Tuning a minibinder against a bacterial universal stress protein

The target is a bacterial universal stress protein: MAEIKSILFPTDFTEASLKVIPYAKYLTEKFGAKLTVLFVVEELSKYANFYVPHSALDNLEQELMEHAQKKLTSFIEEHFEDFPVEPLVRRGEIAEEIAKVAEEKETGLILMATHGRKGLEKILIGSVTERVIKIAPCPVMTINPFRVKK

The starting binder has 93 residues: SILQTLIAILESLKLQDTNGDAKDMIKYQESLLKMKKNGKSKKEIKKYEDKYGDDAMEKLMEKKKEAKEKGESEILFERFSLLNRTILIYLLN

Predicted complex (target, then binder):
Amino acid sequence: MAEIKSILFPTDFTEASLKVIPYAKYLTEKFGAKLTVLFVVEELSKYANFYVPHSALDNLEQELMEHAQKKLTSFIEEHFEDFPVEPLVRRGEIAEEIAKVAEEKETGLILMATHGRKGLEKILIGSVTERVIKIAPCPVMTINPFRVKK
Amino acid sequence: SILQTLIAILESLKLQDTNGDAKDMIKYQESLLKMKKNGKSKKEIKKYEDKYGDDAMEKLMEKKKEAKEKGESEILFERFSLLNRTILIYLLN
């Protein structure tokens, strides 16, 4: 018996990601679920070399975590006014962290945007979504932000 | 500093781009970092990103597709893409 008690919405703060919000709110209310809004800060260890030491990358990652926390707070205040959500910022490989959080939270449904046609490289571009679909411990619902009406 | 770290990463990637496949992305990222170094506001940097960012990324992805079709490594393109996302988080968030 598949009962959806928690929903995970990974966001990259983009306009495409915003198109998921109405579905996240609707389904959360319909299932009486808890909604977690997740942002993943990507690891930078692959840039380490003689001229870019690990300590510099660690400092950069910590700064990015702080910026991400502030941005997520304002994002929730702006888009989830009077709607209870659990904010979460993680660091790691994006698709893997999404799957890991889904396991930890016993997530029943992951909601993600696809990247659509064109645009800037974004954290949650289609390659992340394709990977999440393959490794997620639960169903993944995808929304094409350029094809959905309303 | 954080800005110096981002510049160092970009310089390292430039040395790896021996074919010049990422030249337009390099130019774009150098411009973003130079704007920050020169004290440009977040609003001014956002305008530049809005105007030129899509084109720079599209050209990078076209070269990535060409490399894939030839059976060549796509790793360098992925690293430029990650750096782009990292720079934008730092500059615009």

Every structure and effect described here is computed rather than measured, with effects drawn from comparisons of predicted interfaces.

What does R79V+L82S do to the starting binder, our first template? Both positions lie in helix 4, where R79 rests against target K46 and Y47, with a backbone hydrogen bond to Y47, and L82 touches target E42, L44, K46 and Y47. The pair is predicted to be deleterious, so the template stays. The binder shifts, V79 meets target Y47, A48 and Y51, and S82 hydrogen-bonds to the backbone of target S45. Binder I9 and L13 lose hold of target Y47, which may explain the cost, though neither mutation can be blamed alone.

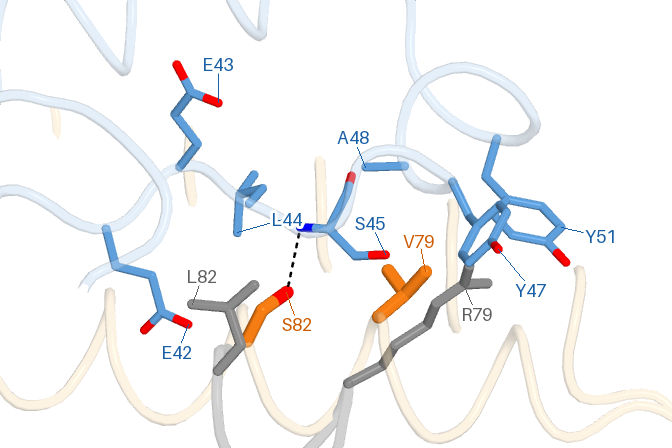
R79V+L82S near target E42, L44, S45, Y47, A48 and Y51, with old side chains in gray, new ones in orange and target residues in blue. The close-ups each come from a single predicted structure, whose polar contacts are dashed; some don't hold up in repeat predictions, and the text doesn't count them.

Does it matter if D54K reverses the charge of a helix 3 residue that lies against target G119? The prediction is neutral, and the mutation is not kept. The lysine only grazes G119, while binder Y90 gains a contact with target E63. The aspartate seems to contribute little in this template.

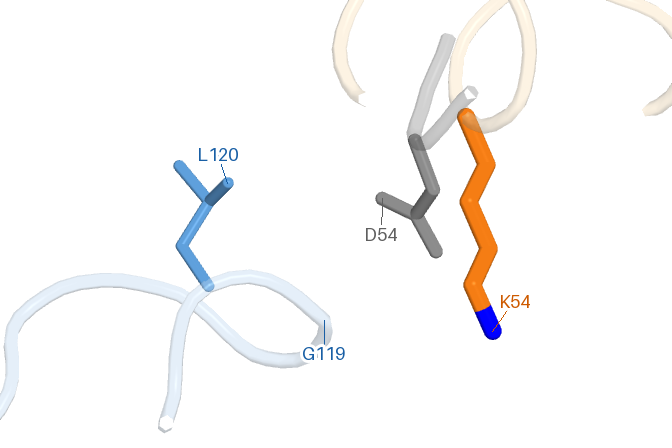
D54K beside target G119 and L120.

What about E49S, at a helix 3 position with no consistent target contact? It is also predicted to be neutral and is set aside. Serine finds no partner either, so there is probably little to gain or lose in the exchange.

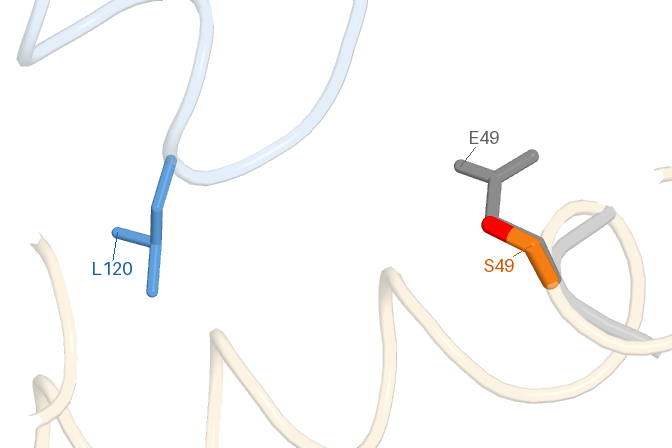
E49S with target L120.

How does helix 4 respond to S81E+I89F, when S81 has no stable contact and I89 touches only target L64? This mutant is predicted to be beneficial and becomes the template. F89 nestles among target F13, F39, L64, H67 and A68, while E81 just brushes target S127. Binder D54 also gains a salt bridge to target R117, and binder N93 a backbone hydrogen bond to target H67. An aromatic ring filling a largely hydrophobic pocket is a plausible reason, although the two mutations are not tested apart.

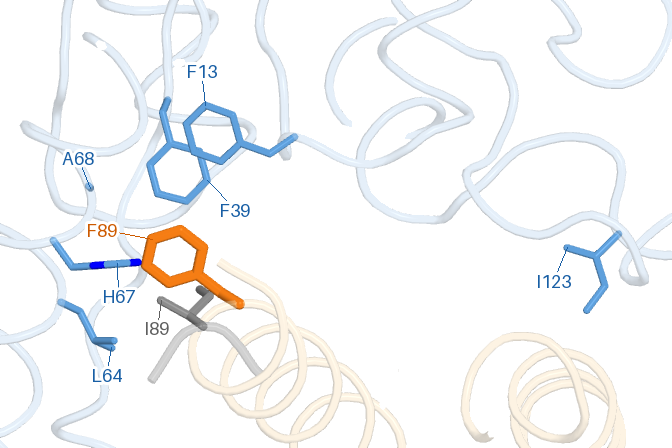
I89F among target F13, F39, L64, H67 and A68.

What follows from L82V+F89P, which changes that phenylalanine and the leucine lying against target E42, L44, K46 and Y47? The predicted effect is strongly deleterious, and the mutant is dropped. V82 retains only target E42 and Y47, and P89 hardly reaches target H67. Emptying the pocket probably hurts, and proline may also distort the end of helix 4, but the valine could share the blame.

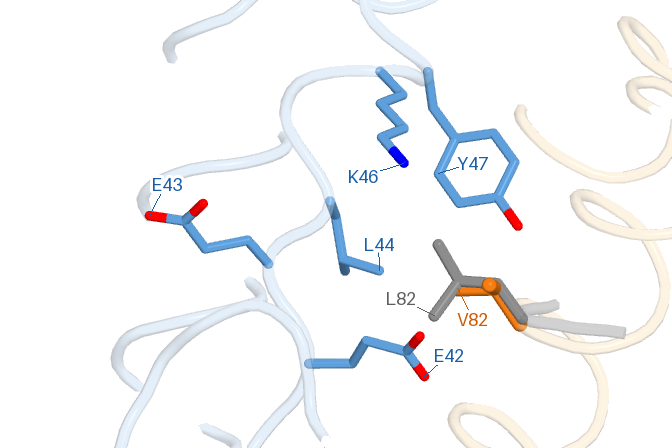
L82V beside target E42, L44, K46 and Y47.

The binder's terminal N93 touches target F13 and K71 and hydrogen-bonds to H67 and K71, so what does N93G do? It is predicted to be neutral, and the asparagine stays. Glycine makes just a backbone hydrogen bond to target K71, which suggests that this side chain's contacts are dispensable.

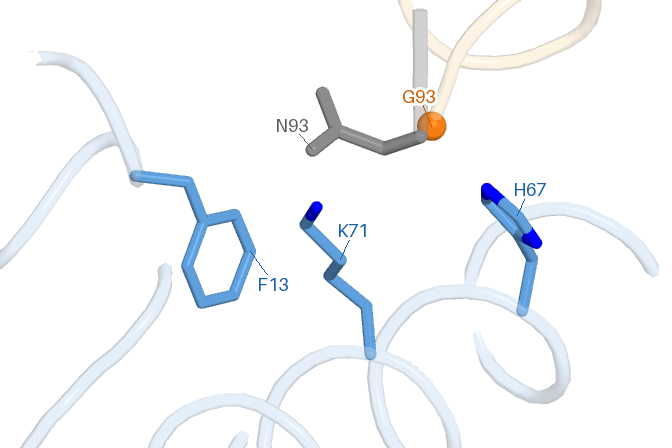
N93G near target F13, H67 and K71.

What happens when I9Y+G53Y introduces two tyrosines? I9 in helix 1 sits against target Y47 and L57, and G53 in helix 3 makes a backbone hydrogen bond to target R117. Together the mutations are predicted to be strongly deleterious, and neither is kept. Y9 touches target Y47 and V52, and Y53 leans on target R117. Binder D50 gains a salt bridge to that arginine, but binder K46 brings a like charge near it. Binder L13 and M57 lose their packing on target Y47 and L120, respectively, and binder R79 loses its hydrogen bond. One or both rings may be too bulky for the surrounding contacts to survive.

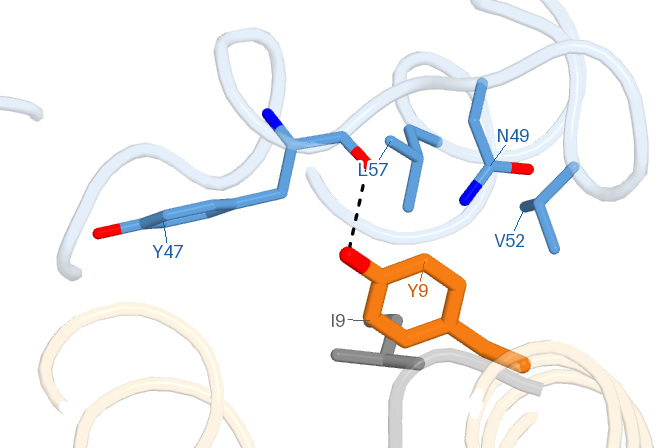
I9Y among target Y47, N49, V52 and L57.

How does A8S+E58D fare, given that A8 in helix 1 skims target V52, and E58 in helix 3 skims target G119, L120 and K122? The predicted effect is neutral, leaving the template as it is. S8 still grazes V52 and D58 lightly touches target R117 and L120, while binder M57 slips off L120. Marginal contacts appear to have been traded for similar ones.

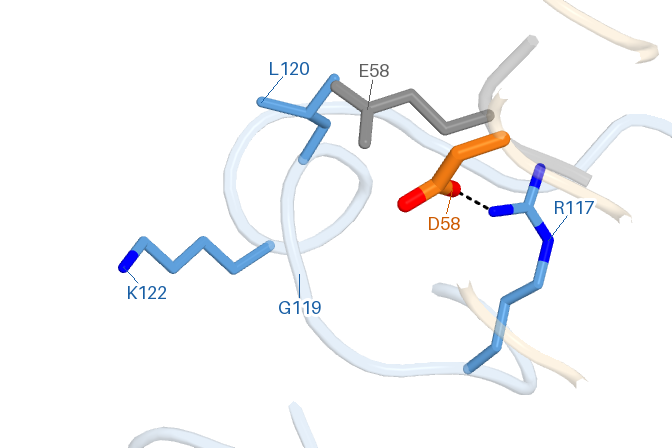
E58D near target R117, G119, L120 and K122.

What does I2E do at the start of helix 1, where the isoleucine lies against target L60 and E63? It is predicted to be beneficial and is carried into the template. The glutamate touches the same residues and places its negative charge near that of target E63, which would ordinarily be unfavorable. The contacts do not explain this gain.

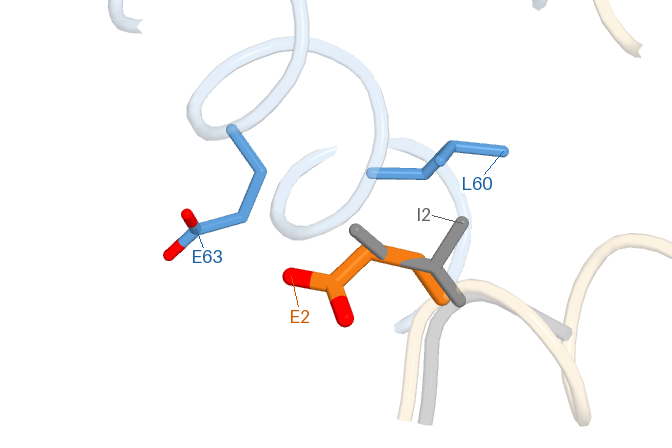
I2E beside target L60 and E63.

Does M57F change anything in helix 3, where the methionine rests on target R117 and L120? The mutation is predicted to be neutral and is not adopted. Phenylalanine touches the same partners, so either hydrophobic side chain seems to serve.

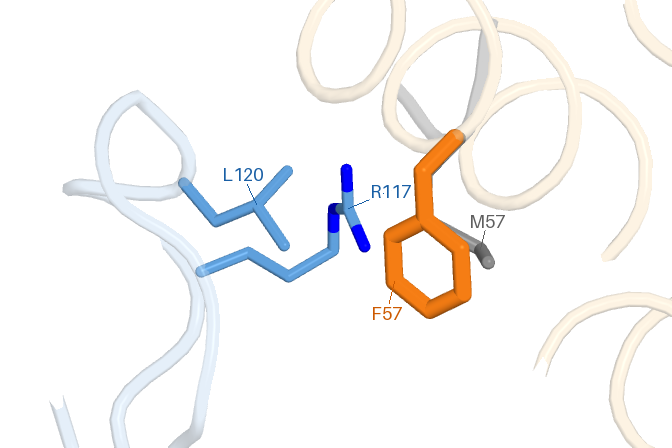
M57F against target R117 and L120.

In helix 4, E81 brushes target S127 and R85 forms a salt bridge with target E42, so what comes of E81Q+R85F? A strongly deleterious effect is predicted, and the template stands. Q81 has no lasting contact, F85 lies against target D12 and F39, and binder M57 loses target R117. The likeliest cost is replacing a salt bridge with a nonpolar ring in acidic surroundings, though R85F is not tested alone.

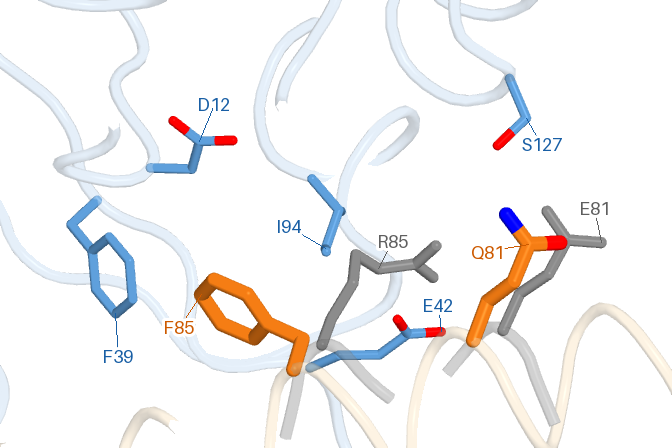
E81Q+R85F with target D12, F39, E42, I94 and S127.

What is the effect of R79F+F89G, which replaces the arginine on target K46 and Y47 and the ring in the pocket around target F13, F39 and L64? This mutant is predicted to be strongly deleterious and is discarded. F79 touches target Y47 and F50, G89 makes no stable contact, and the binder shifts, with helix 1 losing contacts to target Y47, N49 and L57. Both mutants that replace R79 move the binder, and both that remove F89 fare badly, so either change could contribute.

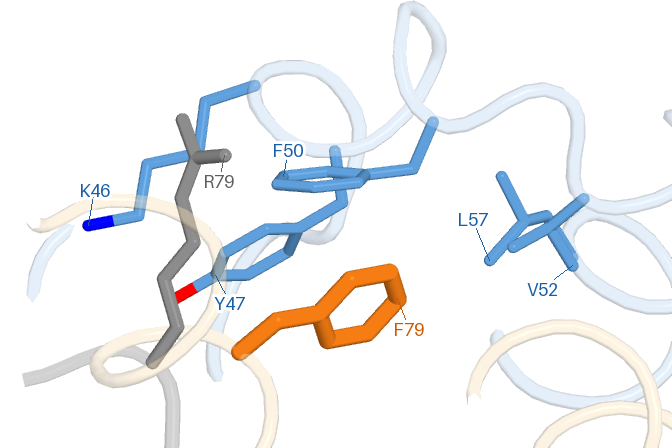
R79F near target K46, Y47, F50, V52 and L57.

What if E49D+L82S shortens two side chains? In the current template E49 forms a salt bridge with target R117, and L82 still touches target E42, L44, K46 and Y47. The combination is predicted to be beneficial and becomes the template. D49 keeps the salt bridge and adds a backbone hydrogen bond to R117, while S82 hydrogen-bonds to target E42, K46 and Y47. Binder E58 and E62 gain salt bridges to target K122 and binder R85 reaches target I94, although binder T86 leaves target L44. The richer polar network may account for the gain. Since L82S also appears in the deleterious R79V+L82S, its value may depend on the residues around it.

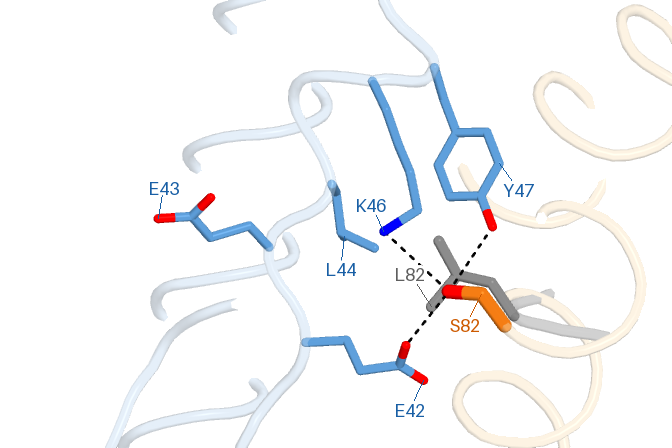
L82S beside target E42, L44, K46 and Y47.

Now that D54 pairs with target R117 and both touches and hydrogen-bonds to target G119, what does D54E do? The longer acid is predicted to be neutral and is not retained. E54 keeps the G119 contacts and adds target L120 but gives up the salt bridge. Target R117 also loses its backbone hydrogen bond with binder D49 and its contact with M57, while gaining a hydrogen bond from binder Y28. These changes appear to cancel.

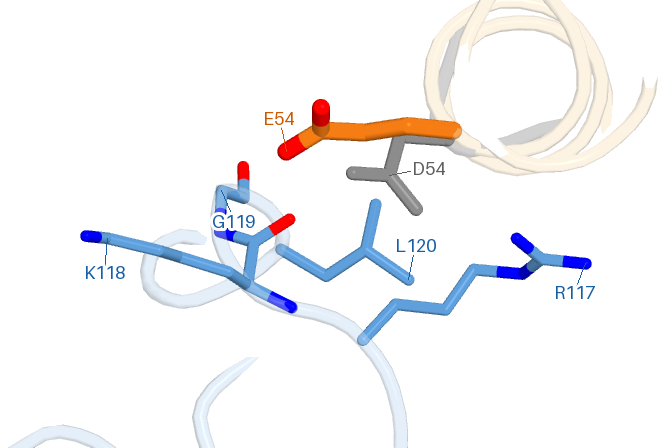
D54E along target R117, K118, G119 and L120.

How does the binder take L15P+E58R, when L15 in helix 1 has no regular target contact and E58 pairs with target K122? The outcome is predicted to be neutral, so the template is unchanged. P15 stays off the interface and R58 settles on target L120. Nearby, binder D54 moves from target G119 to K118, and target R117 trades a hydrogen bond with binder D49 for one with Y28. This target loop seems to accept several arrangements.

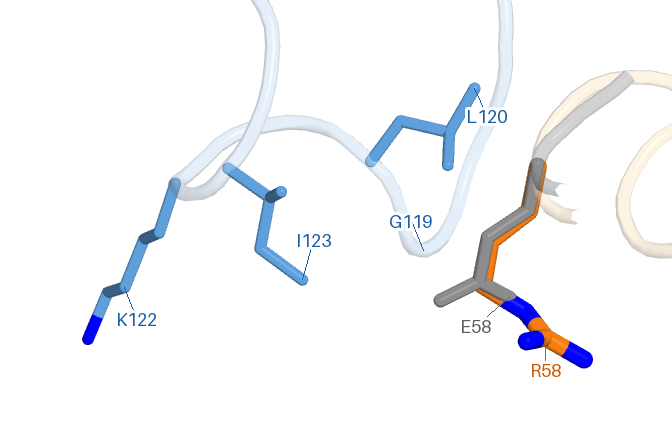
E58R near target G119, L120, K122 and I123.

And what of L15F+K64I, which alters the same leucine and a helix 3 lysine that scarcely reaches target S127? Again the prediction is neutral, and neither mutation is kept. Neither new side chain holds a target contact. Binder E58 loses its salt bridge with target K122, a further sign that this pairing matters little.

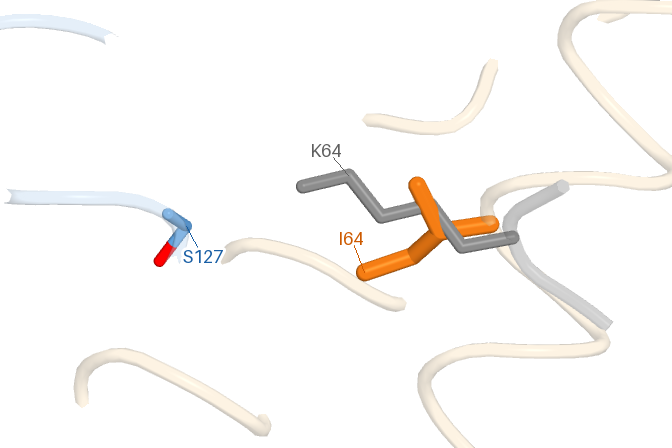
K64I with target S127.

What does I9V+E62H do, given that I9 lies against target Y47 and L57, and E62 in helix 3 pairs with target K122? It is predicted to be neutral and is left aside. V9 holds Y47 but not L57, and H62 has no consistent partner. A small aliphatic residue that reaches target Y47 may be enough at binder position 9.

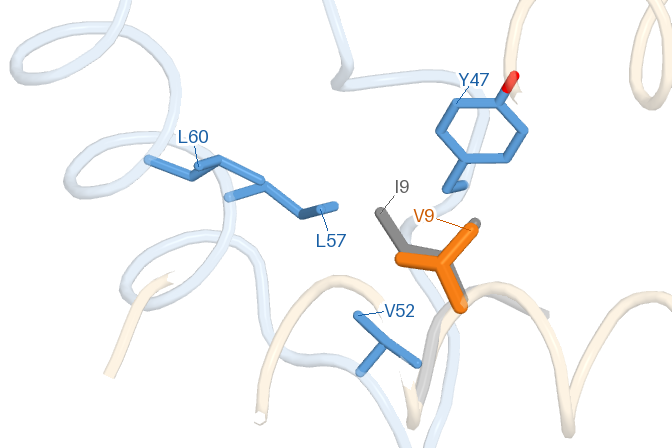
I9V among target Y47, V52, L57 and L60.

Does N93Q make a difference by lengthening the terminal residue that contacts target F13, H67 and K71? Its predicted effect is neutral, and N93 remains. Glutamine reproduces the asparagine's contacts, which probably explains the result. Elsewhere, binder R85 gains target V128 and binder E62 loses its salt bridge with target K122.

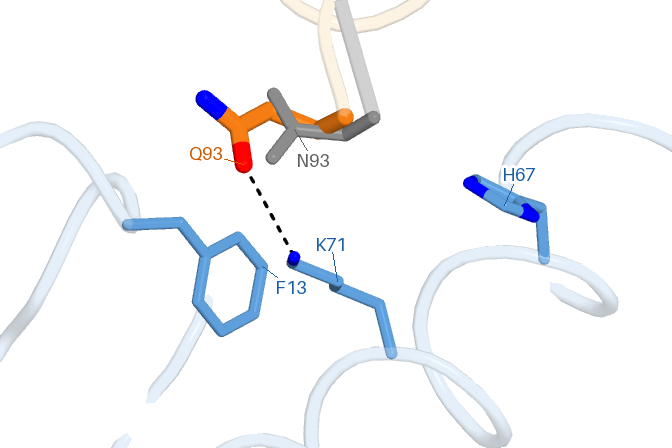
N93Q near target F13, H67 and K71.

The best design of the series carries I2E+E49D+S81E+L82S+I89F and is predicted to be far better than the start, with a confidently modelled interface: SELQTLIAILESLKLQDTNGDAKDMIKYQESLLKMKKNGKSKKEIKKYDDKYGDDAMEKLMEKKKEAKEKGESEILFERFESLNRTILFYLLN

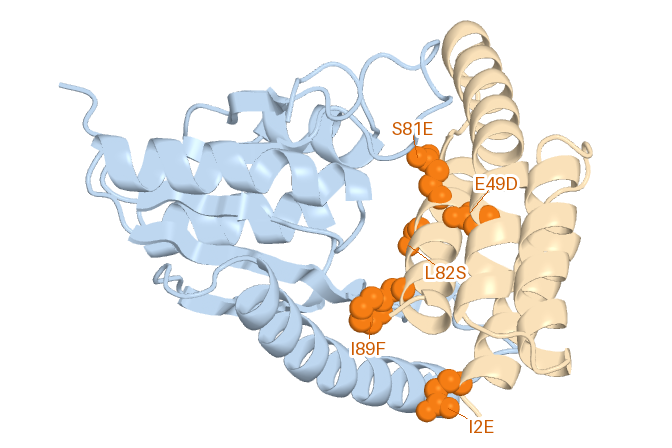
The whole final complex, with the target in pale blue, the binder in pale orange and side chains that differ from the start as orange spheres.

Against this target, the predictions favor a binder anchored by helix 4. They point to phenylalanine at position 89 for the pocket of target F13, F39, L64, H67 and A68, arginine at 85 to pair with target E42, and arginine at 79 against target K46 and Y47. In that setting, serine at 82 and glutamate at 81 supply hydrogen bonds. These preferences are inferred from paired mutations, so the share of each residue remains uncertain.

On helix 1, the favored designs place aliphatic side chains at positions 6, 9 and 13 along target L60, L57 and Y47, and glutamate is preferred to isoleucine at 2. On helix 3, they offer acidic residues at 49 and 54 to the loop around target R117 and a hydrophobic residue at 57 to target L120. Binder positions 8, 15, 58, 62, 64 and 93 tolerate the substitutions tried. The predictions argue against glycine or proline at 89, hydrophobic replacements for the arginines at 79 and 85, and bulky rings at 9 and 53 together.